The target is a DUF551 domain-containing protein from Enterobacterales.

Target sequence: MQGTNWVKVSERLPENGEQVLVVDIDGFIYLATHEYCSFQIITKEDGELIETVARFVTHWMPLPPIPEGE

Starting antibody Fv, numbered sequentially along each chain: VH: EVQLVQSGAEVKKPGESLKISCKGSGYSSTNYYDGWVRQMPGKGLEWMGYIIIYPNRARYSEKFKVQVTISADKSISTAYLQWSSLKASDTAMYYCARGDYFYVSPDSDFVWGQGTLVTVSS VL: DIVMTQTPLSLSVTPGQPASISCRSSQSLLYYNGKNLLHWYLQKPGQSPQLLIYEASNRASGVPDRFSGSGSGTDFTLKISRVEAEDVGVYYCMQEKTSIPTFGQGTKVEIK

Predicted starting complex, target first:
Amino acid sequence: MQGTNWVKVSERLPENGEQVLVVDIDGFIYLATHEYCSFQIITKEDGELIETVARFVTHWMPLPPIPEGE
Amino acid sequence: EVQLVQSGAEVKKPGESLKISCKGSGYSSTNYYDGWVRQMPGKGLEWMGYIIIYPNRARYSEKFKVQVTISADKSISTAYLQWSSLKASDTAMYYCARGDYFYVSPDSDFVWGQGTLVTVSS
Amino acid sequence: DIVMTQTPLSLSVTPGQPASISCRSSQSLLYYNGKNLLHWYLQKPGQSPQLLIYEASNRASGVPDRFSGSGSGTDFTLKISRVEAEDVGVYYCMQEKTSIPTFGQGTKVEIK
């Protein structure tokens, strides 16, 4: 069923190195980079930014275009 | 080292309320979840649900979703399991388990509490 | 819900002999990245559960190599090549592919 830009990870993965939006099984959306069947994200731990891997990803989509102007 | 310490054993009567706790120490991450697992006497393990600490969202197994409330106070690294009205069938051992919400290590293990025995009898 | 079915539910084993426990899921546990989200736990008498095998076949830290896991999709096996007295307890498979994990019924392993 089409109606959104979300792609199931079971159907197709983005290219390696592609920055995408992901959604997980709990409905959280993250900015992620896809690398070899893994979605890398940045999280905040004790005030520090760390790179880690999103665990429960179900769908991804291309980033929306940057708004014009401004 | 991460440790989970659960509140002490409880002896209650049917119809009473109860709130048990699971306090973490040594854990520096805010990206974790605390789950609750029931083990009835002589029976197996059953996941009841969990709470994601940020943004403090609970999820429940269908079996338990109206029977208990899972909550947390992240300022003291503590999760709670609560009944508004206990039944004799709630007699069980209750474990808490804390897991990383994101992969930090390949073996992604839960840290388990020691268990809280709840006995509900007339 | 994904239903996890273990067989047998009970084993009585002579020390030094092998043991094998089967776990079947009602749906495939294979995740998009090629990993099976199936784990094995041991609960020794009076203790909290402890992880033995993660992602079907990987031994957790500190677990002896007499424990091995295999399988993919819906059928999984835990093997103990030589059962020792310290291996007594209840073994559970657990899936982590759904938001709420589910355990198998457990397999009680005893020494005879």

All structures and binding effects here are computed predictions, not measurements.

Are heavy-chain P55→R, Y103→E and V104→G with light-chain Y31→E predicted to strengthen or weaken the starting complex? They strengthen it, and this mutant becomes the running best. Heavy-chain E103 keeps the tyrosine's backbone hydrogen bonds to target T52 and V53, which need no ring, and heavy-chain R55 lies against target F28 as proline did. Heavy-chain G104 gives up only a faint contact. Light-chain position 31 loses its hydrogen bond to target V57, against which neighbouring Y32 now rests. No single edit can be credited.

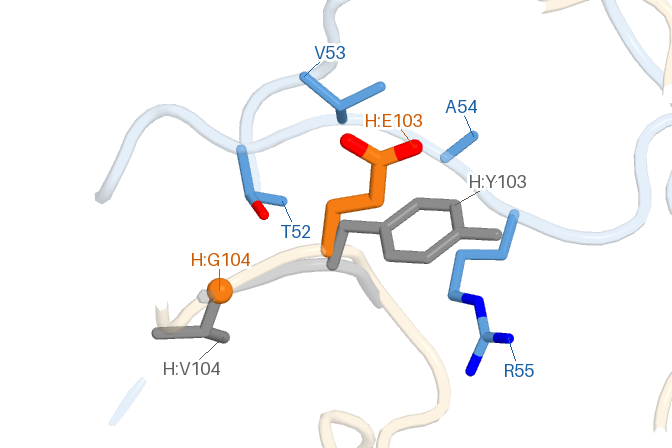
Heavy-chain Y103→E and V104→G near target T52, V53 and R55, with old side chains gray, new ones orange and target residues blue. Dashes in these pictures mark polar contacts in a single prediction; the discussion ignores those that don't recur across predictions.

Is the mutant with heavy-chain S29→F, F102→L and E103→D plus light-chain E96→D predicted to bind more strongly or more weakly? Much more weakly, with no reliable bound structure. Previously, heavy-chain S29 touched target E45, heavy-chain F102 nestled among target Y30, I41, T43 and T52, and light-chain E96 formed a salt bridge with target R55. Shortening three interface side chains together may leave their partners out of reach.

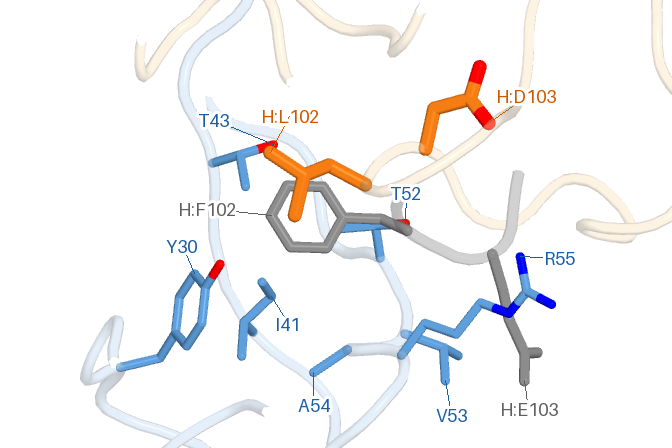
Heavy-chain F102→L and E103→D near target Y30, I41, T52 and V53.

Do heavy-chain S28→K and N31→K bring about stronger predicted binding than that of the running best? No, it is about the same, and neither edit is kept. Position 31 trades a hydrogen bond to target E45 for a salt bridge and also bonds to the backbone of target K44. Position 28 loses its hydrogen bond to target D46, so gain and loss may cancel.

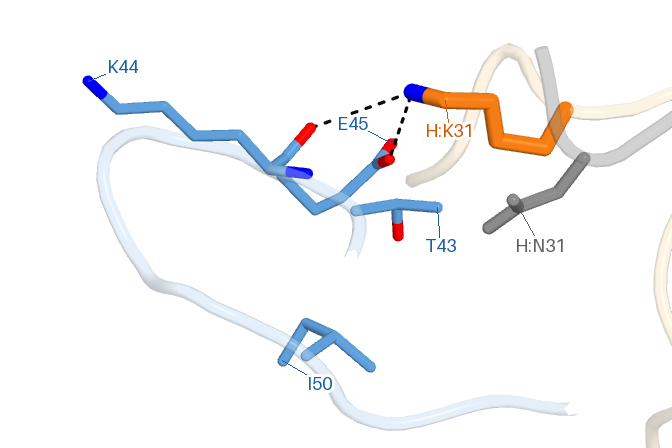
Heavy-chain N31→K beside target K44 and E45.

What is the binding consequence of heavy-chain S28→K, R55→L and E103→W with light-chain Y32→S? Predicted binding is greatly reduced, and the antibody cannot be placed with confidence. Light-chain Y32 had covered target V9, F39 and V57, a hydrophobic patch that serine is probably too small and polar to fill. The heavy-chain edits also alter residues that met target D46, F28 and V53, so the cause is unresolved.

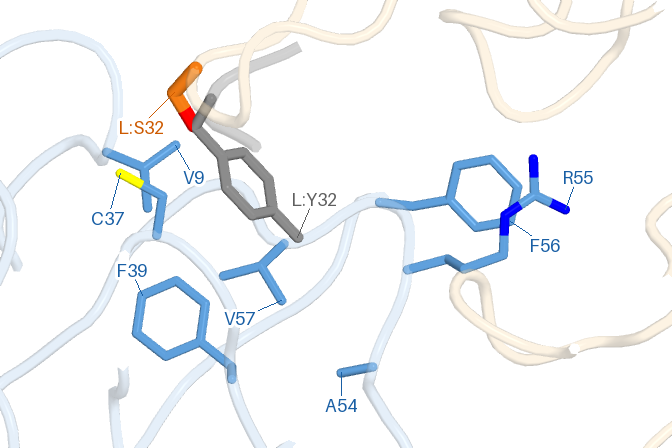
Light-chain Y32→S, laid onto the earlier pose, near target V9, F39 and V57.

How does the mutant with heavy-chain S28→R and Y101→K plus light-chain Y32→L and E96→I stack up against the running best? It falls behind in predicted binding, and its pose shifts. Heavy-chain Y101 hydrogen-bonded to target D24 and D26, whereas lysine pairs only with D26. Heavy-chain R28 loses the bond to target D46, light-chain L32 leaves the hydrophobic patch, and uncharged light-chain I96 cannot form the salt bridge to target R55. Any of these could contribute.

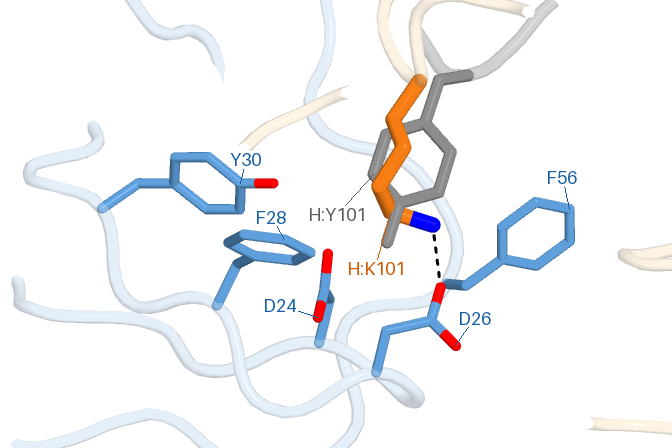
Heavy-chain Y101→K beside target D24, D26 and F28.

Do heavy-chain R55→Y and light-chain Y32→H strengthen or weaken the modelled complex? They weaken it severely, leaving no dependable pose. The arginine had rested on target F28, and the light-chain tyrosine on target V9, F39 and V57. Both replacements are aromatic, which suggests that a ring alone is not enough at one or both sites.

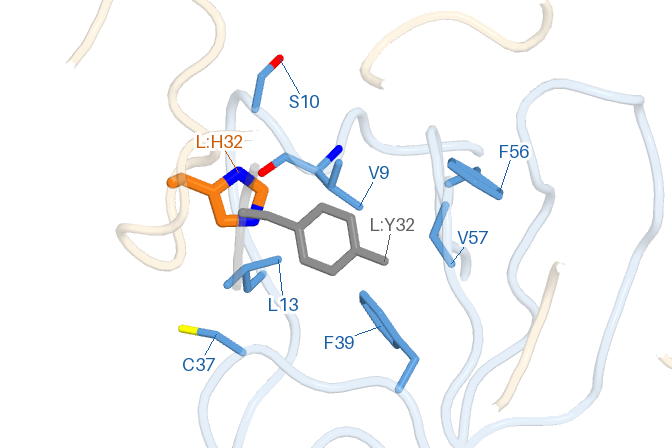
Light-chain Y32→H, laid onto the earlier pose, near target V9, L13, F39 and V57.

Is the mutant with heavy-chain I53→P and R57→F predicted to strengthen or weaken binding? It strengthens binding, and both edits are carried forward. Position 57 gives up a hydrogen bond to the backbone of target D26 and lays its ring against target D26 and F28. Position 53 makes no lasting contact before or after, though proline may shape the loop. Heavy-chain R55 gains packing and a hydrogen bond with target Y30, while light-chain S99 trades its bond to target D26 for contact with target I25.

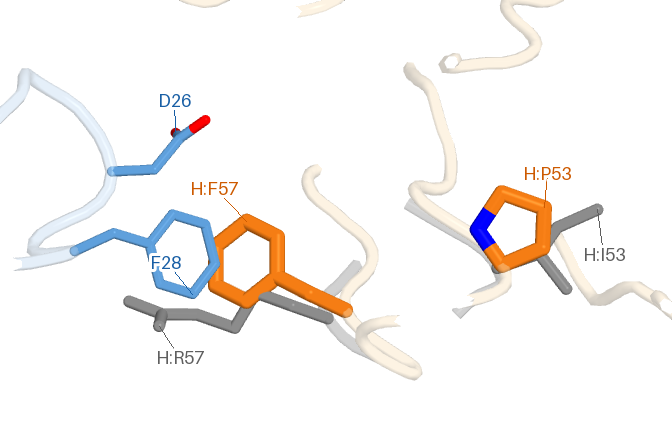
Heavy-chain R57→F and I53→P with target D26 and F28.

Do heavy-chain F57→H and F102→I with light-chain E96→D and S99→G bring about stronger binding? No, predicted binding weakens. Heavy-chain H57 adds a hydrogen bond to target D26, but heavy-chain I102 no longer reaches target Y30. Light-chain D96 keeps the salt bridge while losing target F56, and light-chain G99 only grazes target I25. The smaller side chains seem to surrender too much packing.

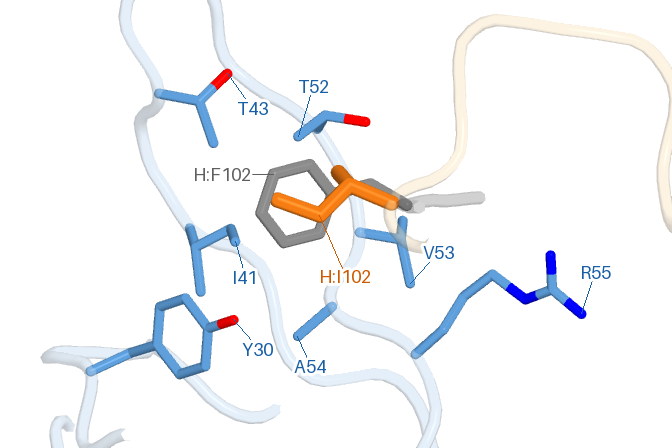
Heavy-chain F102→I near target Y30, I41, T43 and T52.

What does heavy-chain R59→N mean for binding? Predicted binding is essentially unaltered, and arginine stays. Its salt bridge to target D26 dwindles to a marginal contact with asparagine. That bridge appears dispensable, perhaps because the aspartate has other partners.

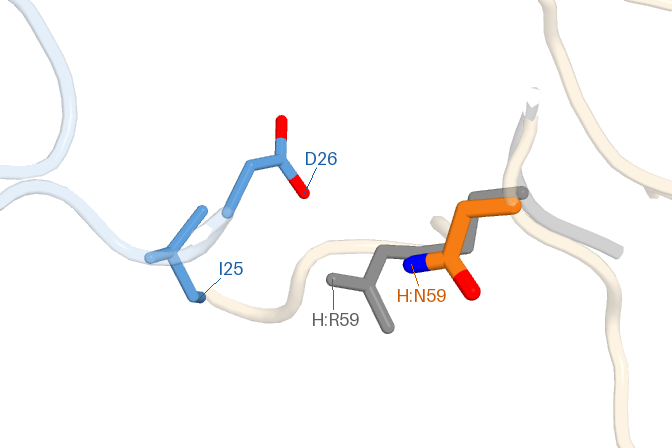
Heavy-chain R59→N beside target I25 and D26.

How does heavy-chain R55→I compare with the running best? It is far behind in predicted binding, without a trustworthy pose. Arginine lay along target F28 and Y30 and hydrogen-bonded to the latter. Isoleucine is shorter, branched and nonpolar, so this lone edit suggests that the site favors arginine's flexible reach and polar tip.

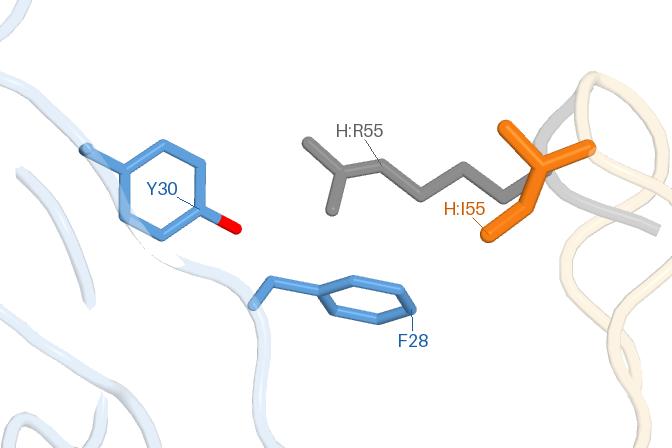
Heavy-chain R55→I, laid onto the earlier pose, beside target F28 and Y30.

Do heavy-chain A58→T and light-chain L37→Q and K97→L strengthen or weaken the computed complex? They strengthen it, and all three join the running best. The first two positions have no stable target contact, and light-chain position 97 merely goes from brushing target I25 to brushing F56. Heavy-chain Y101 gains contact with target F56 and light-chain Y32 with target C37, but other contacts disappear. These exchanges do not clearly explain the gain.

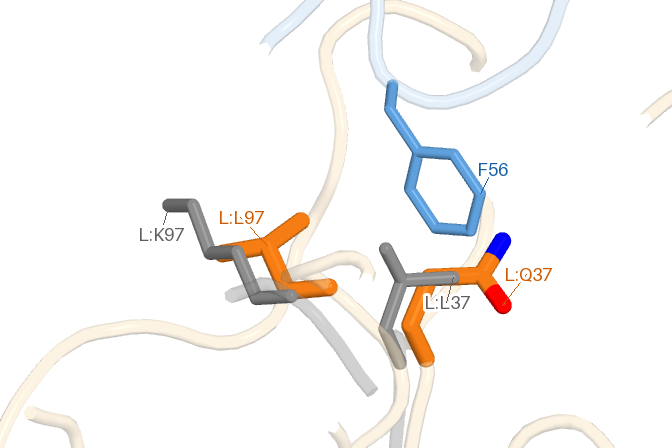
Light-chain K97→L and L37→Q with target F56.

Is the mutant with heavy-chain D34→I and Y101→K plus light-chain L97→K and P101→V predicted to tighten or loosen binding? It loosens binding. Only heavy-chain position 101 among these touches the target appreciably, and lysine there replaces hydrogen bonds to target D24 and D26 with salt bridges. Packing on target Y30 and C37 is lost elsewhere. Charge pairing may not repay the cost of burying lysine, though the other edits could disturb the loops.

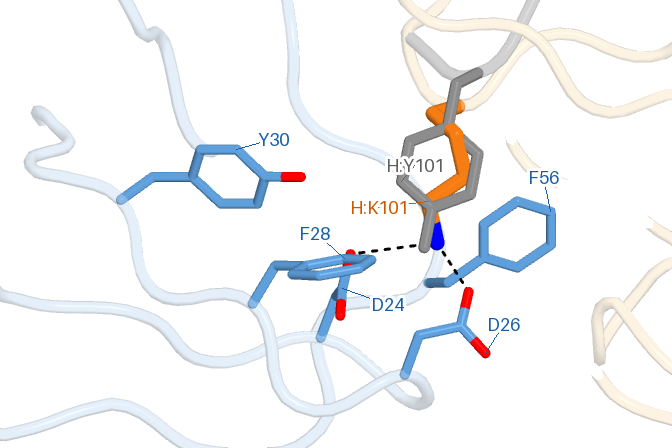
Heavy-chain Y101→K near target D24, D26 and F56.

Do heavy-chain S28→N and F102→Y with light-chain E96→Q yield stronger binding than the running best? No, predicted binding weakens. Heavy-chain position 28 stays peripheral, and heavy-chain Y102 keeps the phenylalanine's partners. Neutral light-chain Q96 loses the salt bridge to target R55, a plausible cause, although the added tyrosine hydroxyl may also carry a cost.

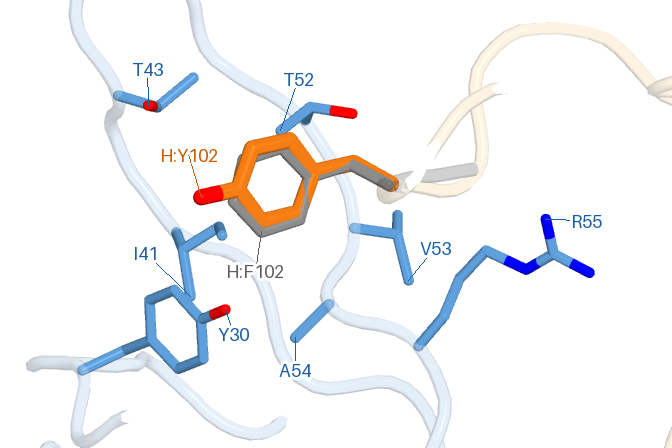
Heavy-chain F102→Y near target Y30, I41, T43 and T52.

What is the consequence of heavy-chain S28→G, S29→I, N31→S and F57→S? Predicted binding is reduced. Position 28 had little contact to lose, but position 29 drops its hydrogen bond to target E45, and position 31 holds target E45 while releasing K44. Serine at 57 keeps contact with target F28 but not D26. Both the polar and the packing losses may matter.

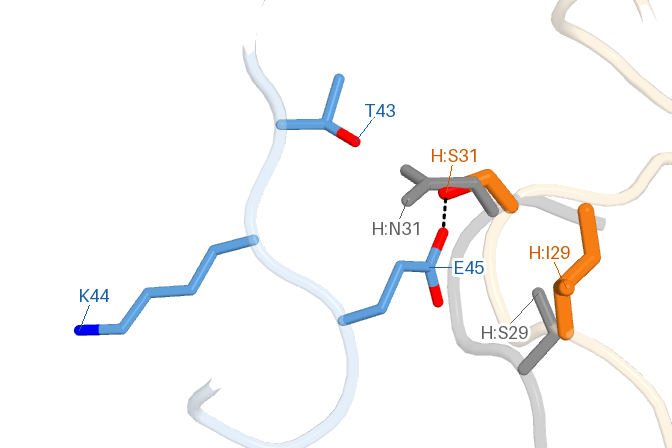
Heavy-chain N31→S and S29→I beside target K44 and E45.

How does the mutant with heavy-chain Y33→R and R55→L stack up against the running best? It trails in predicted binding. At position 33, where tyrosine only skimmed the surface, arginine meets target F56 but brings a positive charge close to target R55. Heavy-chain L55 retains target F28 and loses Y30. Repulsion and the shorter, nonpolar side chain are both plausible causes.

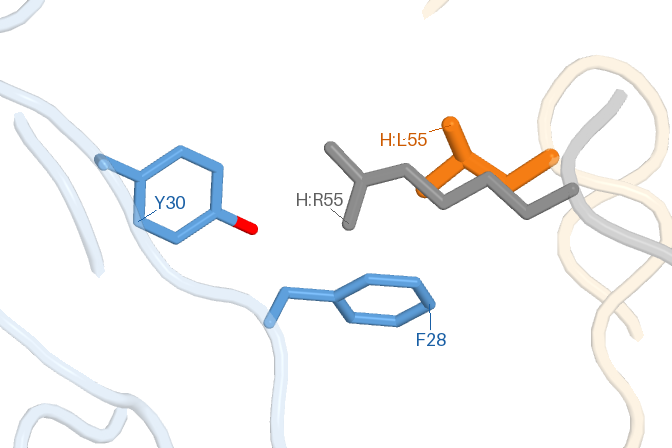
Heavy-chain R55→L beside target F28 and Y30.

Does light-chain S99→R strengthen or weaken the modelled complex? It strengthens it, and the edit is kept. Arginine preserves serine's contact with target F56 and adds salt bridges to target D24 and D26. Engaging this acidic pair apparently outweighs both the nearby positive charge of target R55 and some lost heavy-chain packing on target D24 and F28.

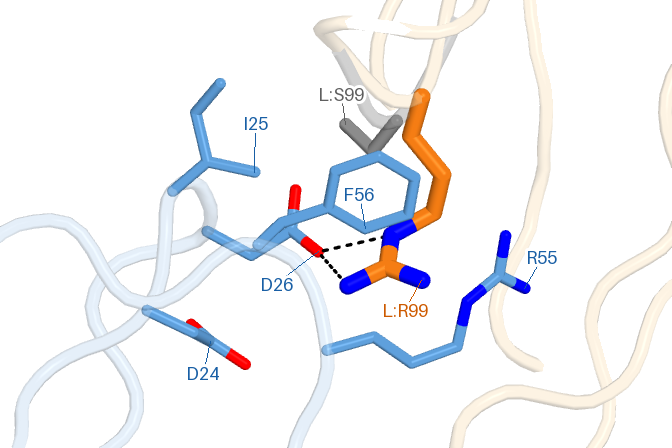
Light-chain S99→R near target D24, D26, R55 and F56.

The overall best design carries heavy-chain I53→P, P55→R, R57→F, A58→T, Y103→E and V104→G, with light-chain Y31→E, L37→Q, K97→L and S99→R. It is predicted to bind far better than the start, through a confidently modelled interface.

Final sequence: VH: EVQLVQSGAEVKKPGESLKISCKGSGYSSTNYYDGWVRQMPGKGLEWMGYIIPYRNFTRYSEKFKVQVTISADKSISTAYLQWSSLKASDTAMYYCARGDYFEGSPDSDFVWGQGTLVTVSS VL: DIVMTQTPLSLSVTPGQPASISCRSSQSLLEYNGKNQLHWYLQKPGQSPQLLIYEASNRASGVPDRFSGSGSGTDFTLKISRVEAEDVGVYYCMQELTRIPTFGQGTKVEIK

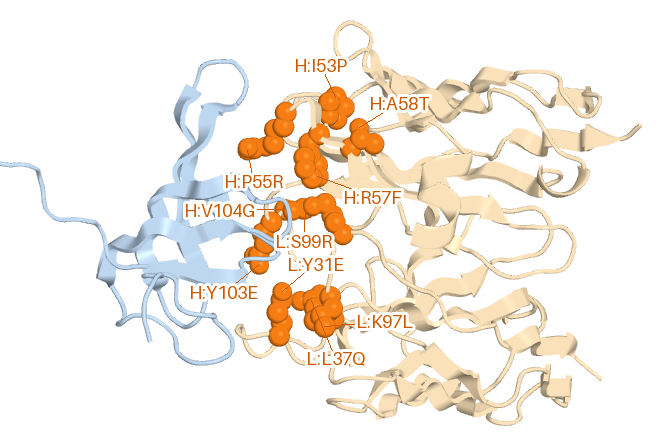
The whole final complex, with the target pale blue, the binder pale orange and side chains that differ from the start as orange spheres.

The predictions favor a binder that meets target D24 and D26 with arginine at light-chain 99, and target F28 and Y30 with arginine at heavy-chain 55. Single edits support both choices.

Less directly, combined edits point to phenylalanine at heavy-chain 57 against target F28, tyrosine at heavy-chain 101 for the acidic pair, phenylalanine at heavy-chain 102 against target Y30 and I41, and tyrosine at light-chain 32 over target V9 and F39. They also favor glutamate at light-chain 96 opposite target R55, and hydrogen-bond donors at heavy-chain 29 and 31 for target E45. Heavy-chain 103 grips target T52 and V53 through its backbone with either tyrosine or glutamate.

The predictions argue against shrinking these aromatic residues, making heavy-chain 55 hydrophobic, neutralizing light-chain 96, or placing a positive charge near target R55 without an acidic partner.